Side chains at the interface of a minibinder and an isomerase

An arginine stands out at this site, a charged loop residue on a surface rich in leucines and aromatic rings. The target is 2-hydroxychromene-2-carboxylate isomerase from Alphaproteobacteria, and its partner is a 92-residue minibinder.

Target sequence: MDLSNKEIEVFYSYRSPYSYLAIGQLYDWHRKTGVNIIIRPVYPLAIRTPDFFDRLNPLGHAYVLMDTKRTAEFLNLDYKWPNPDPVTMTFSPLNIPKEQPYIHRLTRLGIESVLQGKSLEFTYAVSSLIFNANVDDWTESNHLELAISQAGLELANMDEAIDNYTKKYDDLIQKNQKDHSTSGHWGVPLMVYKGEPFFGQDRIAILKWRVEKSD

Starting binder: SHMSKEEMEELADSSLKVLEQQLEDYENPEEAKYDVSVNEDQYEEIKSAILEKAKEPEKYGNPYDFLLDLIETLPQYTEAIAVIISQNPFVF

Backbone model:
Amino acid sequence: MDLSNKEIEVFYSYRSPYSYLAIGQLYDWHRKTGVNIIIRPVYPLAIRTPDFFDRLNPLGHAYVLMDTKRTAEFLNLDYKWPNPDPVTMTFSPLNIPKEQPYIHRLTRLGIESVLQGKSLEFTYAVSSLIFNANVDDWTESNHLELAISQAGLELANMDEAIDNYTKKYDDLIQKNQKDHSTSGHWGVPLMVYKGEPFFGQDRIAILKWRVEKSD
Amino acid sequence: SHMSKEEMEELADSSLKVLEQQLEDYENPEEAKYDVSVNEDQYEEIKSAILEKAKEPEKYGNPYDFLLDLIETLPQYTEAIAVIISQNPFVF
Repeated sequence: MDLSNKEIEVFYSYRSPYSYLAIGQLYDWHRKTGVNIIIRPVYPLAIRTPDFFDRLNPLGHAYVLMDTKRTAEFLNLDYKWPNPDPVTMTFSPLNIPKEQPYIHRLTRLGIESVLQGKSLEFTYAVSSLIFNANVDDWTESNHLELAISQAGLELANMDEAIDNYTKKYDDLIQKNQKDHSTSGHWGVPLMVYKGEPFFGQDRIAILKWRVEKSD
Repeated sequence: SHMSKEEMEELADSSLKVLEQQLEDYENPEEAKYDVSVNEDQYEEIKSAILEKAKEPEKYGNPYDFLLDLIETLPQYTEAIAVIISQNPFVF
């Protein structure tokens, strides 16, 4: 089936395990059908909506931990929580410092990949690295450089761009976050087709059904 | 890879501080900080599990593996342990 005239926007966080659990399925769908998938990077909820977690029922936090692990098993994906965590935190007491060396850089690199027209390839390669059960530390050696190179991009040039024009990238992330908040759901991944939102990796089958029937 | 001894000590200390507050909430419900409190017996059982599991940081790749394993060991205390998890909003 040729879907190369169809376009999906995906609000996506590089710290989100559910975004990771979705990206391989979306990448495969693009490869098989030509459907256009445009990633719209946003910050994780811990950064963009920090008071949200104070209102969430504690069982919701416990459920997500269990559910992401079993979903990876169901999908037959290698999965571990990232080391280091893209959101820097300390314990005793629990704190998320203002200095965030990983998540801002990752999200800005995501924006640059959009500007270079390779957001899907970048996001698939980078998320697959960050959540890879077989990689000890995704920031060490040249892991990130290699993953980005596999997407047809060059990390050094992308880092230079995001470092020299930081406000540009931050403004684009803020635009994505505004568009996300009006798309019909607060979470990630949020896939949007012709204004209709589909939240989560477990809605991809329904998304495919909608797109394929919309001749 | 797995948690270092130092990382595990920090996580266990943070978890125990939440648990201590849950005991204080049970003893003084008018000033409760959390939605789920624990009595003395529950406190001791959960504390003992935290301390015992913390002896083996090499079993856990990250803080979330530790906290999930705590629920799997003590499913009768899932609500109380979920409060400990909720004070670590790093899943989303």

Every verdict on binding, like every structure here, is computed rather than measured. All mutations are in the binder, and each design is compared with the parent sequence, the best so far, which changes only when a design scores above it.

Ala82, in helix 4, rests against target Pro58 and Leu59. What does p.Ala82Trp do?

Result: The design scores below the parent sequence, with no reliable pose. The large ring probably lacks room against the target helix.

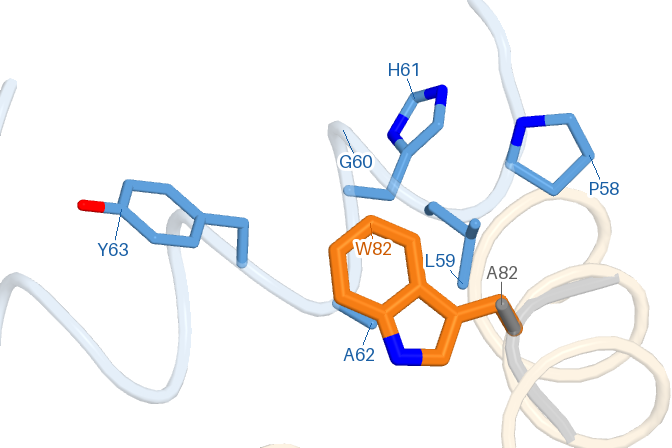
The p.Ala82Trp variant laid onto the earlier pose near target Pro58 and Leu59, with the old side chain gray, the new orange and target residues blue. The close-ups each come from a single predicted structure, whose polar contacts are dashed; the text goes by what most predictions agree on, which may be fewer bonds.

Asp13, in helix 1, hydrogen-bonds to target Ser92, while Ser86, in helix 4, touches target Pro58 and His61. How does p.Asp13Asn/p.Ser86Asn fare?

Result: It is predicted to bind worse. The model cannot place it confidently, and neither mutation can be singled out.

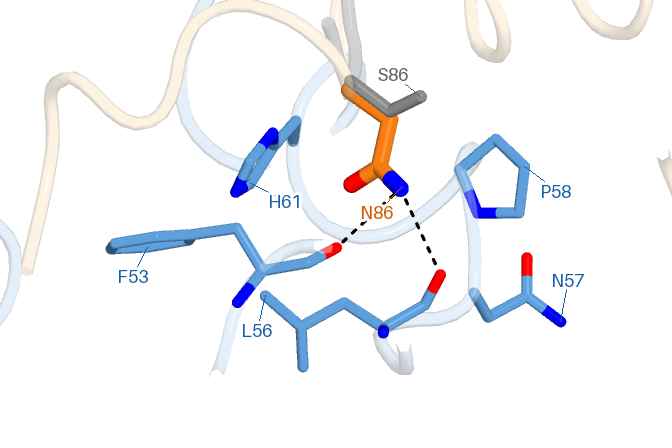
The p.Ser86Asn site beside target Pro58 and His61.

Glu10, in helix 1, touches target Phe91 and makes a backbone hydrogen bond to target Ser92. Does shortening it with p.Glu10Asp matter?

Result: The mutation is predicted to be harmless, but brings no gain and is not kept. Asp10 loses the bond yet still meets the ring, suggesting that the bond matters little.

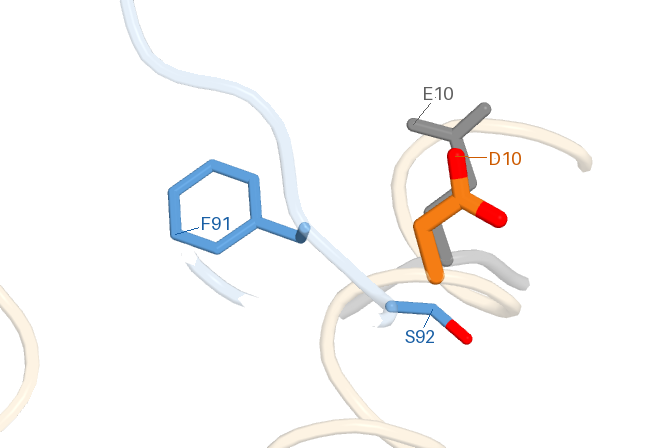
The p.Glu10Asp site with target Phe91 and Ser92.

In the binder's tail loop, Pro89 contacts target Phe53 and Leu94, and Val91 contacts target Val64. What follows from p.Pro89Val/p.Val91Ala?

Result: The pair scores above the parent sequence and replaces it. Val89 only grazes the target and Ala91 keeps its partner, while binder Phe90 gains target Ala46 and Phe53. Removing proline may let the tail resettle, though neither mutation is tested alone.

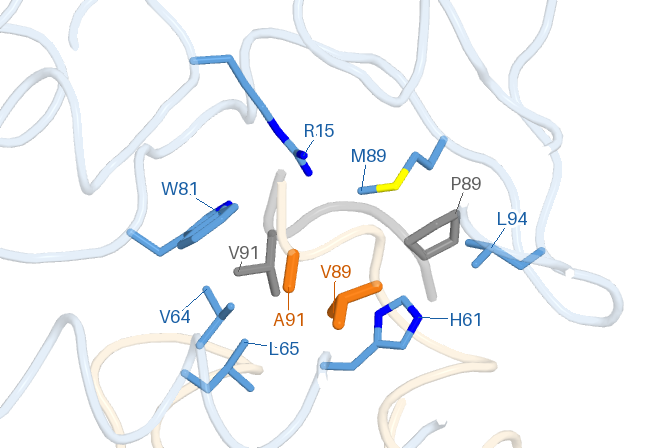
Mutations p.Pro89Val/p.Val91Ala near target His61, Val64 and Leu94.

Ser86 lies against target Pro58 and His61. What happens with the longer p.Ser86Gln?

Result: Predicted binding is better, and the mutation is kept. Gln86 retains both contacts and hydrogen-bonds to the backbone of target Phe53 and Leu56. Its amide plausibly spans a gap that shorter side chains cannot.

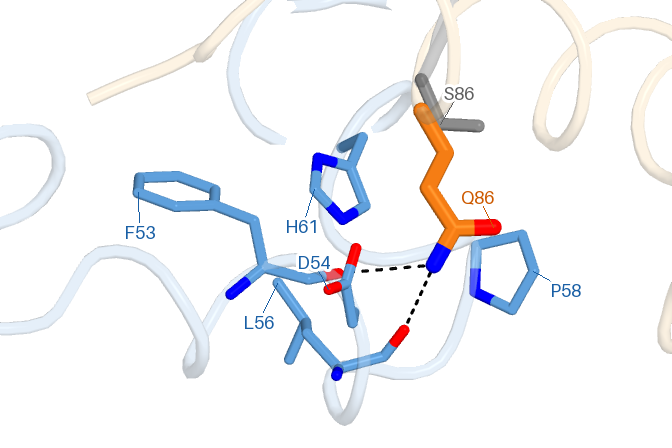
The p.Ser86Gln site with target Phe53, Leu56 and His61.

Tyr64, in helix 3, hydrogen-bonds to target Arg15 and Asp85 and leans on target Leu65 and Trp81. How does p.Tyr64Asn compare?

Result: It scores far below the parent sequence. Asn64 keeps the packing partners but loses both bonds, probably because it is too short.

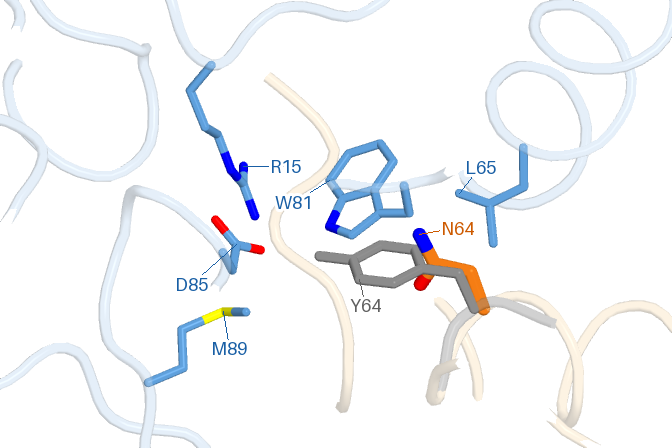
The p.Tyr64Asn site with target Arg15, Trp81 and Asp85.

Val89 just brushes target His61, Met89 and Leu94. What does a charge do here, in p.Val89Glu?

Result: By the model, binding is far less likely, and no dependable pose emerges. A carboxylate may be costly to bury among these mostly nonpolar neighbors.

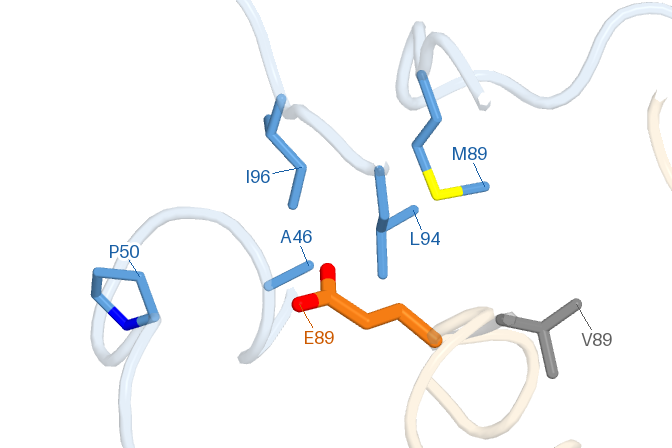
The p.Val89Glu site near target Met89, Leu94 and Ile96.

Tyr64 still bonds to target Arg15 and Asp85. What about a hydrophobic replacement, p.Tyr64Leu?

Result: This is predicted to be very harmful. Leu64 touches target Leu65 and Trp81 but makes neither bond, and binder Leu68, Ile85 and Ala91 each lose a contact, suggesting a wider disturbance.

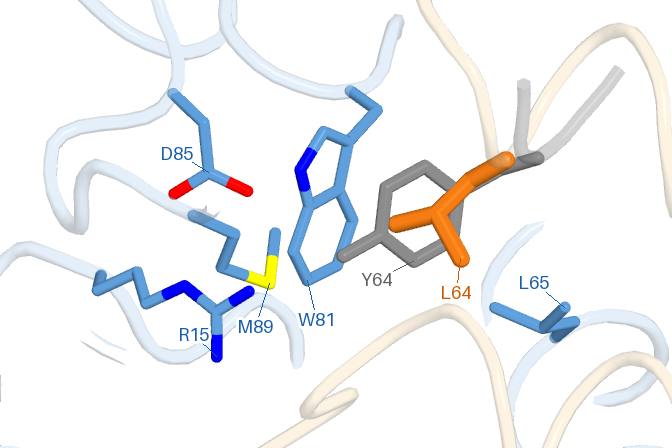
The p.Tyr64Leu site with target Leu65 and Trp81.

Ser14, in helix 1, skims target Ser92, and Tyr64 offers its hydroxyl to target Arg15 and Asp85. Where does p.Ser14Gln/p.Tyr64Phe land?

Result: It scores below the parent sequence. Gln14 gains a hydrogen bond to target Ser92, while Phe64 keeps the packing without the polar bonds. The missing hydroxyl is a plausible, though not isolated, cause.

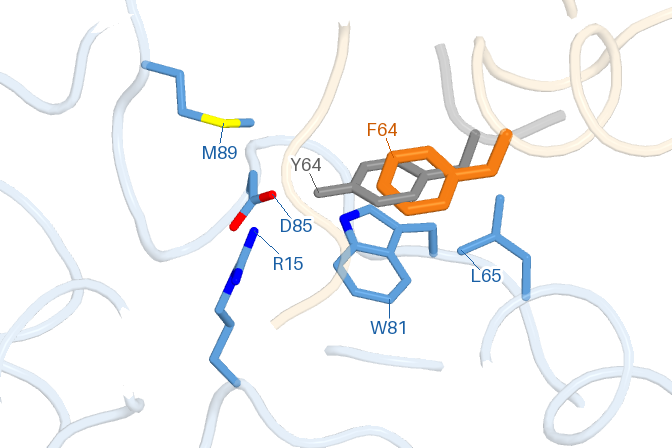
The p.Tyr64Phe site with target Arg15, Trp81 and Asp85.

Ile71, in helix 3, meets target Ala62. Phe90 contacts target Ala46, Phe53, Met89, Leu94 and Ile96, and Ala91 touches target His61 and Val64. What comes of p.Ile71Leu/p.Phe90Ala/p.Ala91Val?

Result: The trio is predicted to bind better and is carried forward. Leu71 and Val91 keep the same partners. Ala90 retains target Phe53 and Met89 and a backbone hydrogen bond to target Arg15, while binder Leu11 and Ser14 settle against target Phe91 and Ser92. The ring at position 90 seems dispensable, but credit belongs to the set.

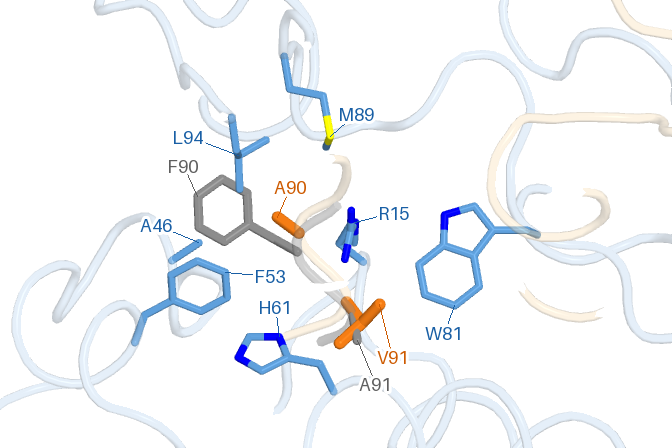
Mutations p.Phe90Ala/p.Ala91Val near target Arg15, Phe53 and His61.

Pro63, in helix 3, touches target Phe91, Ala82 sits against target Pro58 and Leu59, and Gln86 bonds to the backbone of target Leu56. What does p.Pro63Phe/p.Ala82Glu/p.Gln86Trp bring?

Result: Predicted binding is far worse. Phe63 moves to target Ala62 and Met66, Glu82 keeps only target Pro58, and Trp86 trades its hydrogen bond for broader packing. The combined bulk probably shifts the binder, since helix 1 also loses contacts.

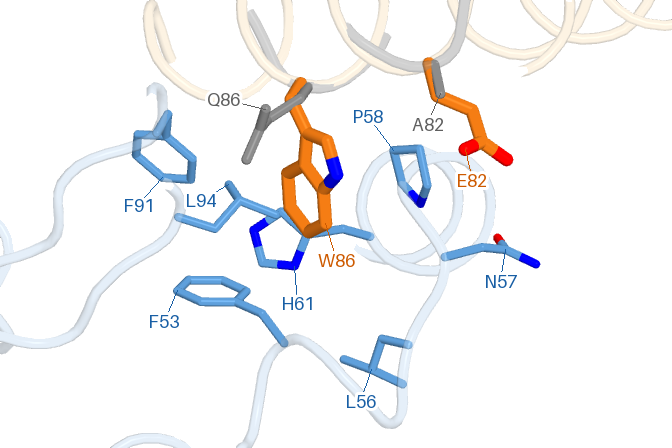
Mutations p.Ala82Glu/p.Gln86Trp near target Phe53 and Pro58, with the old binder laid onto the new pose.

Leu11, in helix 1, contacts target Phe91, and Val91 contacts target His61 and Val64. Phe92 nestles among target residues including Leu45, Phe53 and Trp186. How does p.Leu11Pro/p.Val91Pro/p.Phe92Tyr turn out?

Result: The model finds it far less likely to bind and gives no trustworthy pose. Prolines could distort the helix or tail, and a hydroxyl may not suit the pocket; these effects cannot be separated.

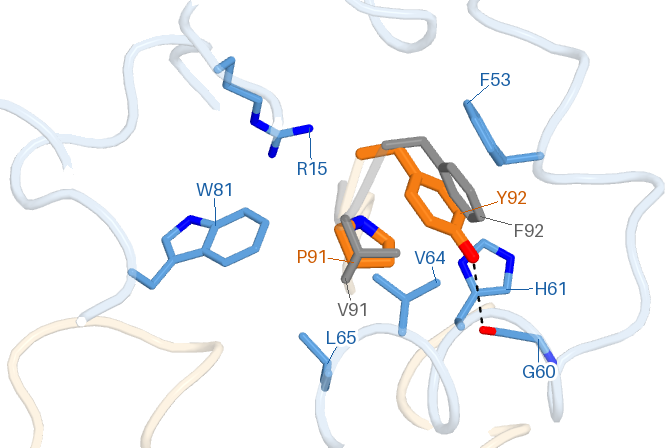
Mutations p.Val91Pro/p.Phe92Tyr near target Phe53, His61 and Val64.

Pro63 rests on target Phe91, and Ile85, in helix 4, spans target His61, Ala62 and Leu65. What about p.Pro63Phe/p.Ile85Leu?

Result: The pair is predicted to be harmful. Phe63 keeps its partner, but Leu85 loses target Ala62, and binder Leu11 and Ser14 lose their contacts. Poorer fit may outweigh gains elsewhere, including a bond from binder Gln86 to target His61.

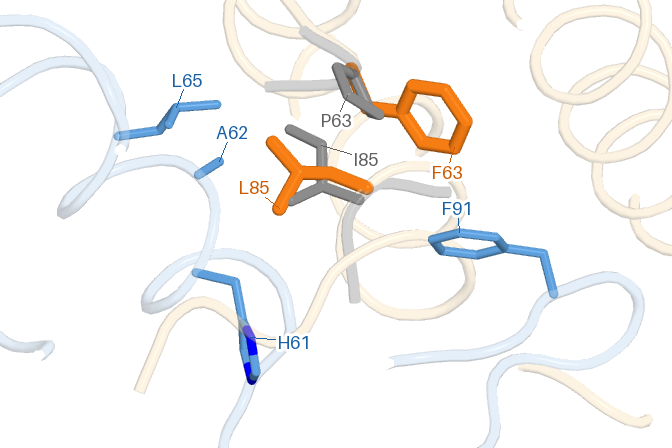
Mutations p.Pro63Phe/p.Ile85Leu with target Ala62, Leu65 and Phe91.

Tyr64 holds its bonds to target Arg15 and Asp85, while Glu79, in helix 4, scarcely reaches target Leu59. What is the effect of p.Tyr64Met/p.Glu79Tyr?

Result: Together they are predicted to be helpful, and both enter the parent sequence. Met64 lies against target Leu65 and Trp81 without the bonds, and Tyr79 covers target Pro58 and Leu59. Those bonds are therefore not essential in this background. Flexible methionine may fit better than earlier replacements, or the new ring may offset a loss.

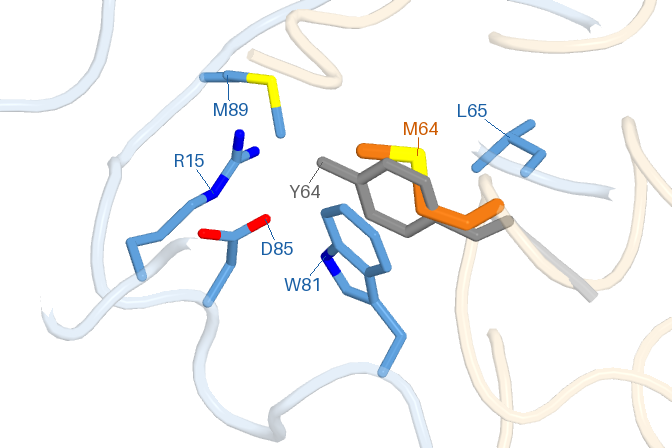
The p.Tyr64Met site with target Leu65 and Trp81.

Ile85 contacts target His61, Ala62 and Leu65, and Phe92 fills the pocket reaching target Leu56 and Trp186. How does p.Ile85Thr/p.Phe92Leu compare?

Result: It scores below the parent sequence. Thr85 keeps only target His61. Leu92 gains target Tyr18 and a backbone bond to target Arg15, but loses target Leu56, Gly60, His61 and Trp186. Reduced hydrophobic packing at either position could be responsible.

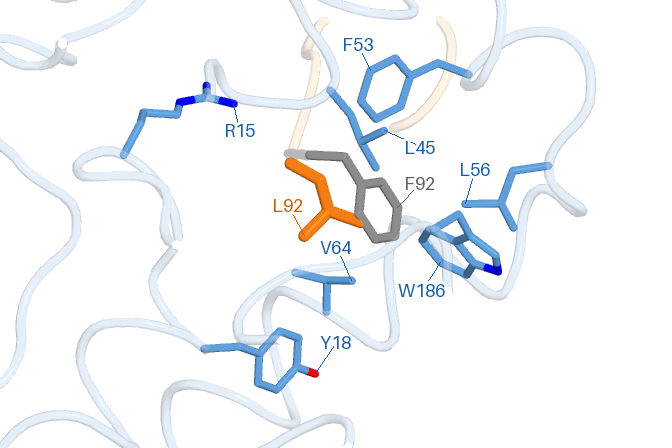
The p.Phe92Leu site among target Leu45, Phe53 and Trp186.

Ala82 remains against target Pro58 and Leu59. What does p.Ala82Val change?

Result: The design is predicted to bind far worse. Val82 touches target Pro58, His61 and Ala62, while binder Met64 and Leu68 each lose a contact. Even modest bulk here seems to push the helices out of place.

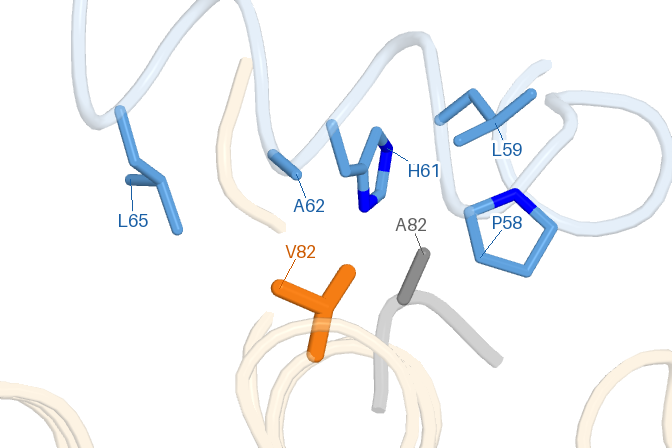
The p.Ala82Val site with target Pro58, His61 and Ala62.

Asp13 now has no steady partner, and Leu68, in helix 3, touches target Leu65, Met66 and Lys69. Where does p.Asp13Ser/p.Leu68Phe stand?

Result: It scores far below the parent sequence. Ser13 stays unengaged and Phe68 keeps the same partners, so the contacts do not explain the drop.

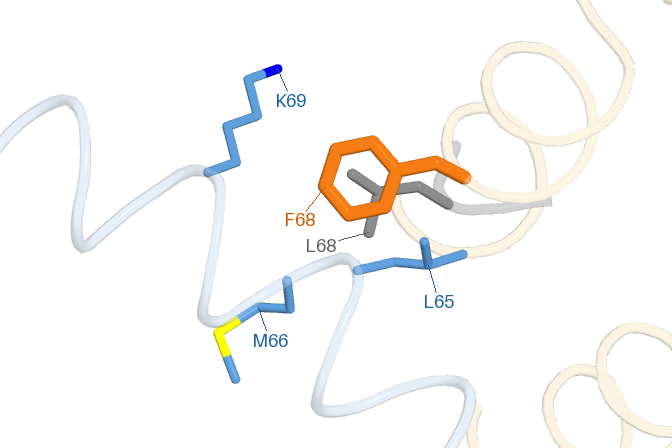
The p.Leu68Phe site with target Leu65, Met66 and Lys69.

The best design overall is the one that added p.Tyr64Met/p.Glu79Tyr. It scores far above the start, with a confidently predicted interface, and its net changes are p.Tyr64Met/p.Ile71Leu/p.Glu79Tyr/p.Ser86Gln/p.Pro89Val/p.Phe90Ala.

Final binder: SHMSKEEMEELADSSLKVLEQQLEDYENPEEAKYDVSVNEDQYEEIKSAILEKAKEPEKYGNPMDFLLDLLETLPQYTYAIAVIIQQNVAVF

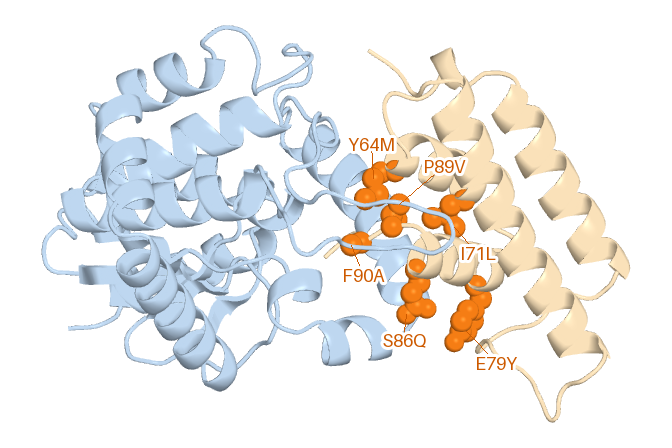
The final complex, target pale blue and binder pale orange, with side chains that differ from the start as orange spheres.

The predictions favor a binder that closely covers the target helix from Pro58 to Lys69. On binder helix 4, that means a tiny Ala82, a hydrophobic Ile85 and a Gln86 long enough to hydrogen-bond to the target backbone. Helix 3 supplies leucines at 68 and 71, with either tyrosine at 64 or, better, methionine there together with Tyr79. In the tail, Phe92 fills the hydrophobic pocket, valines suit 89 and 91, and alanine suffices at 90, whose backbone bonds to target Arg15. The predictions disfavor bulk at binder position 82, negative charge at 89, and asparagine or leucine at 64. Less certainly, because the mutations came in groups, they also argue against new prolines, large rings at 63, 68 or 86, and smaller side chains at 85 and 92.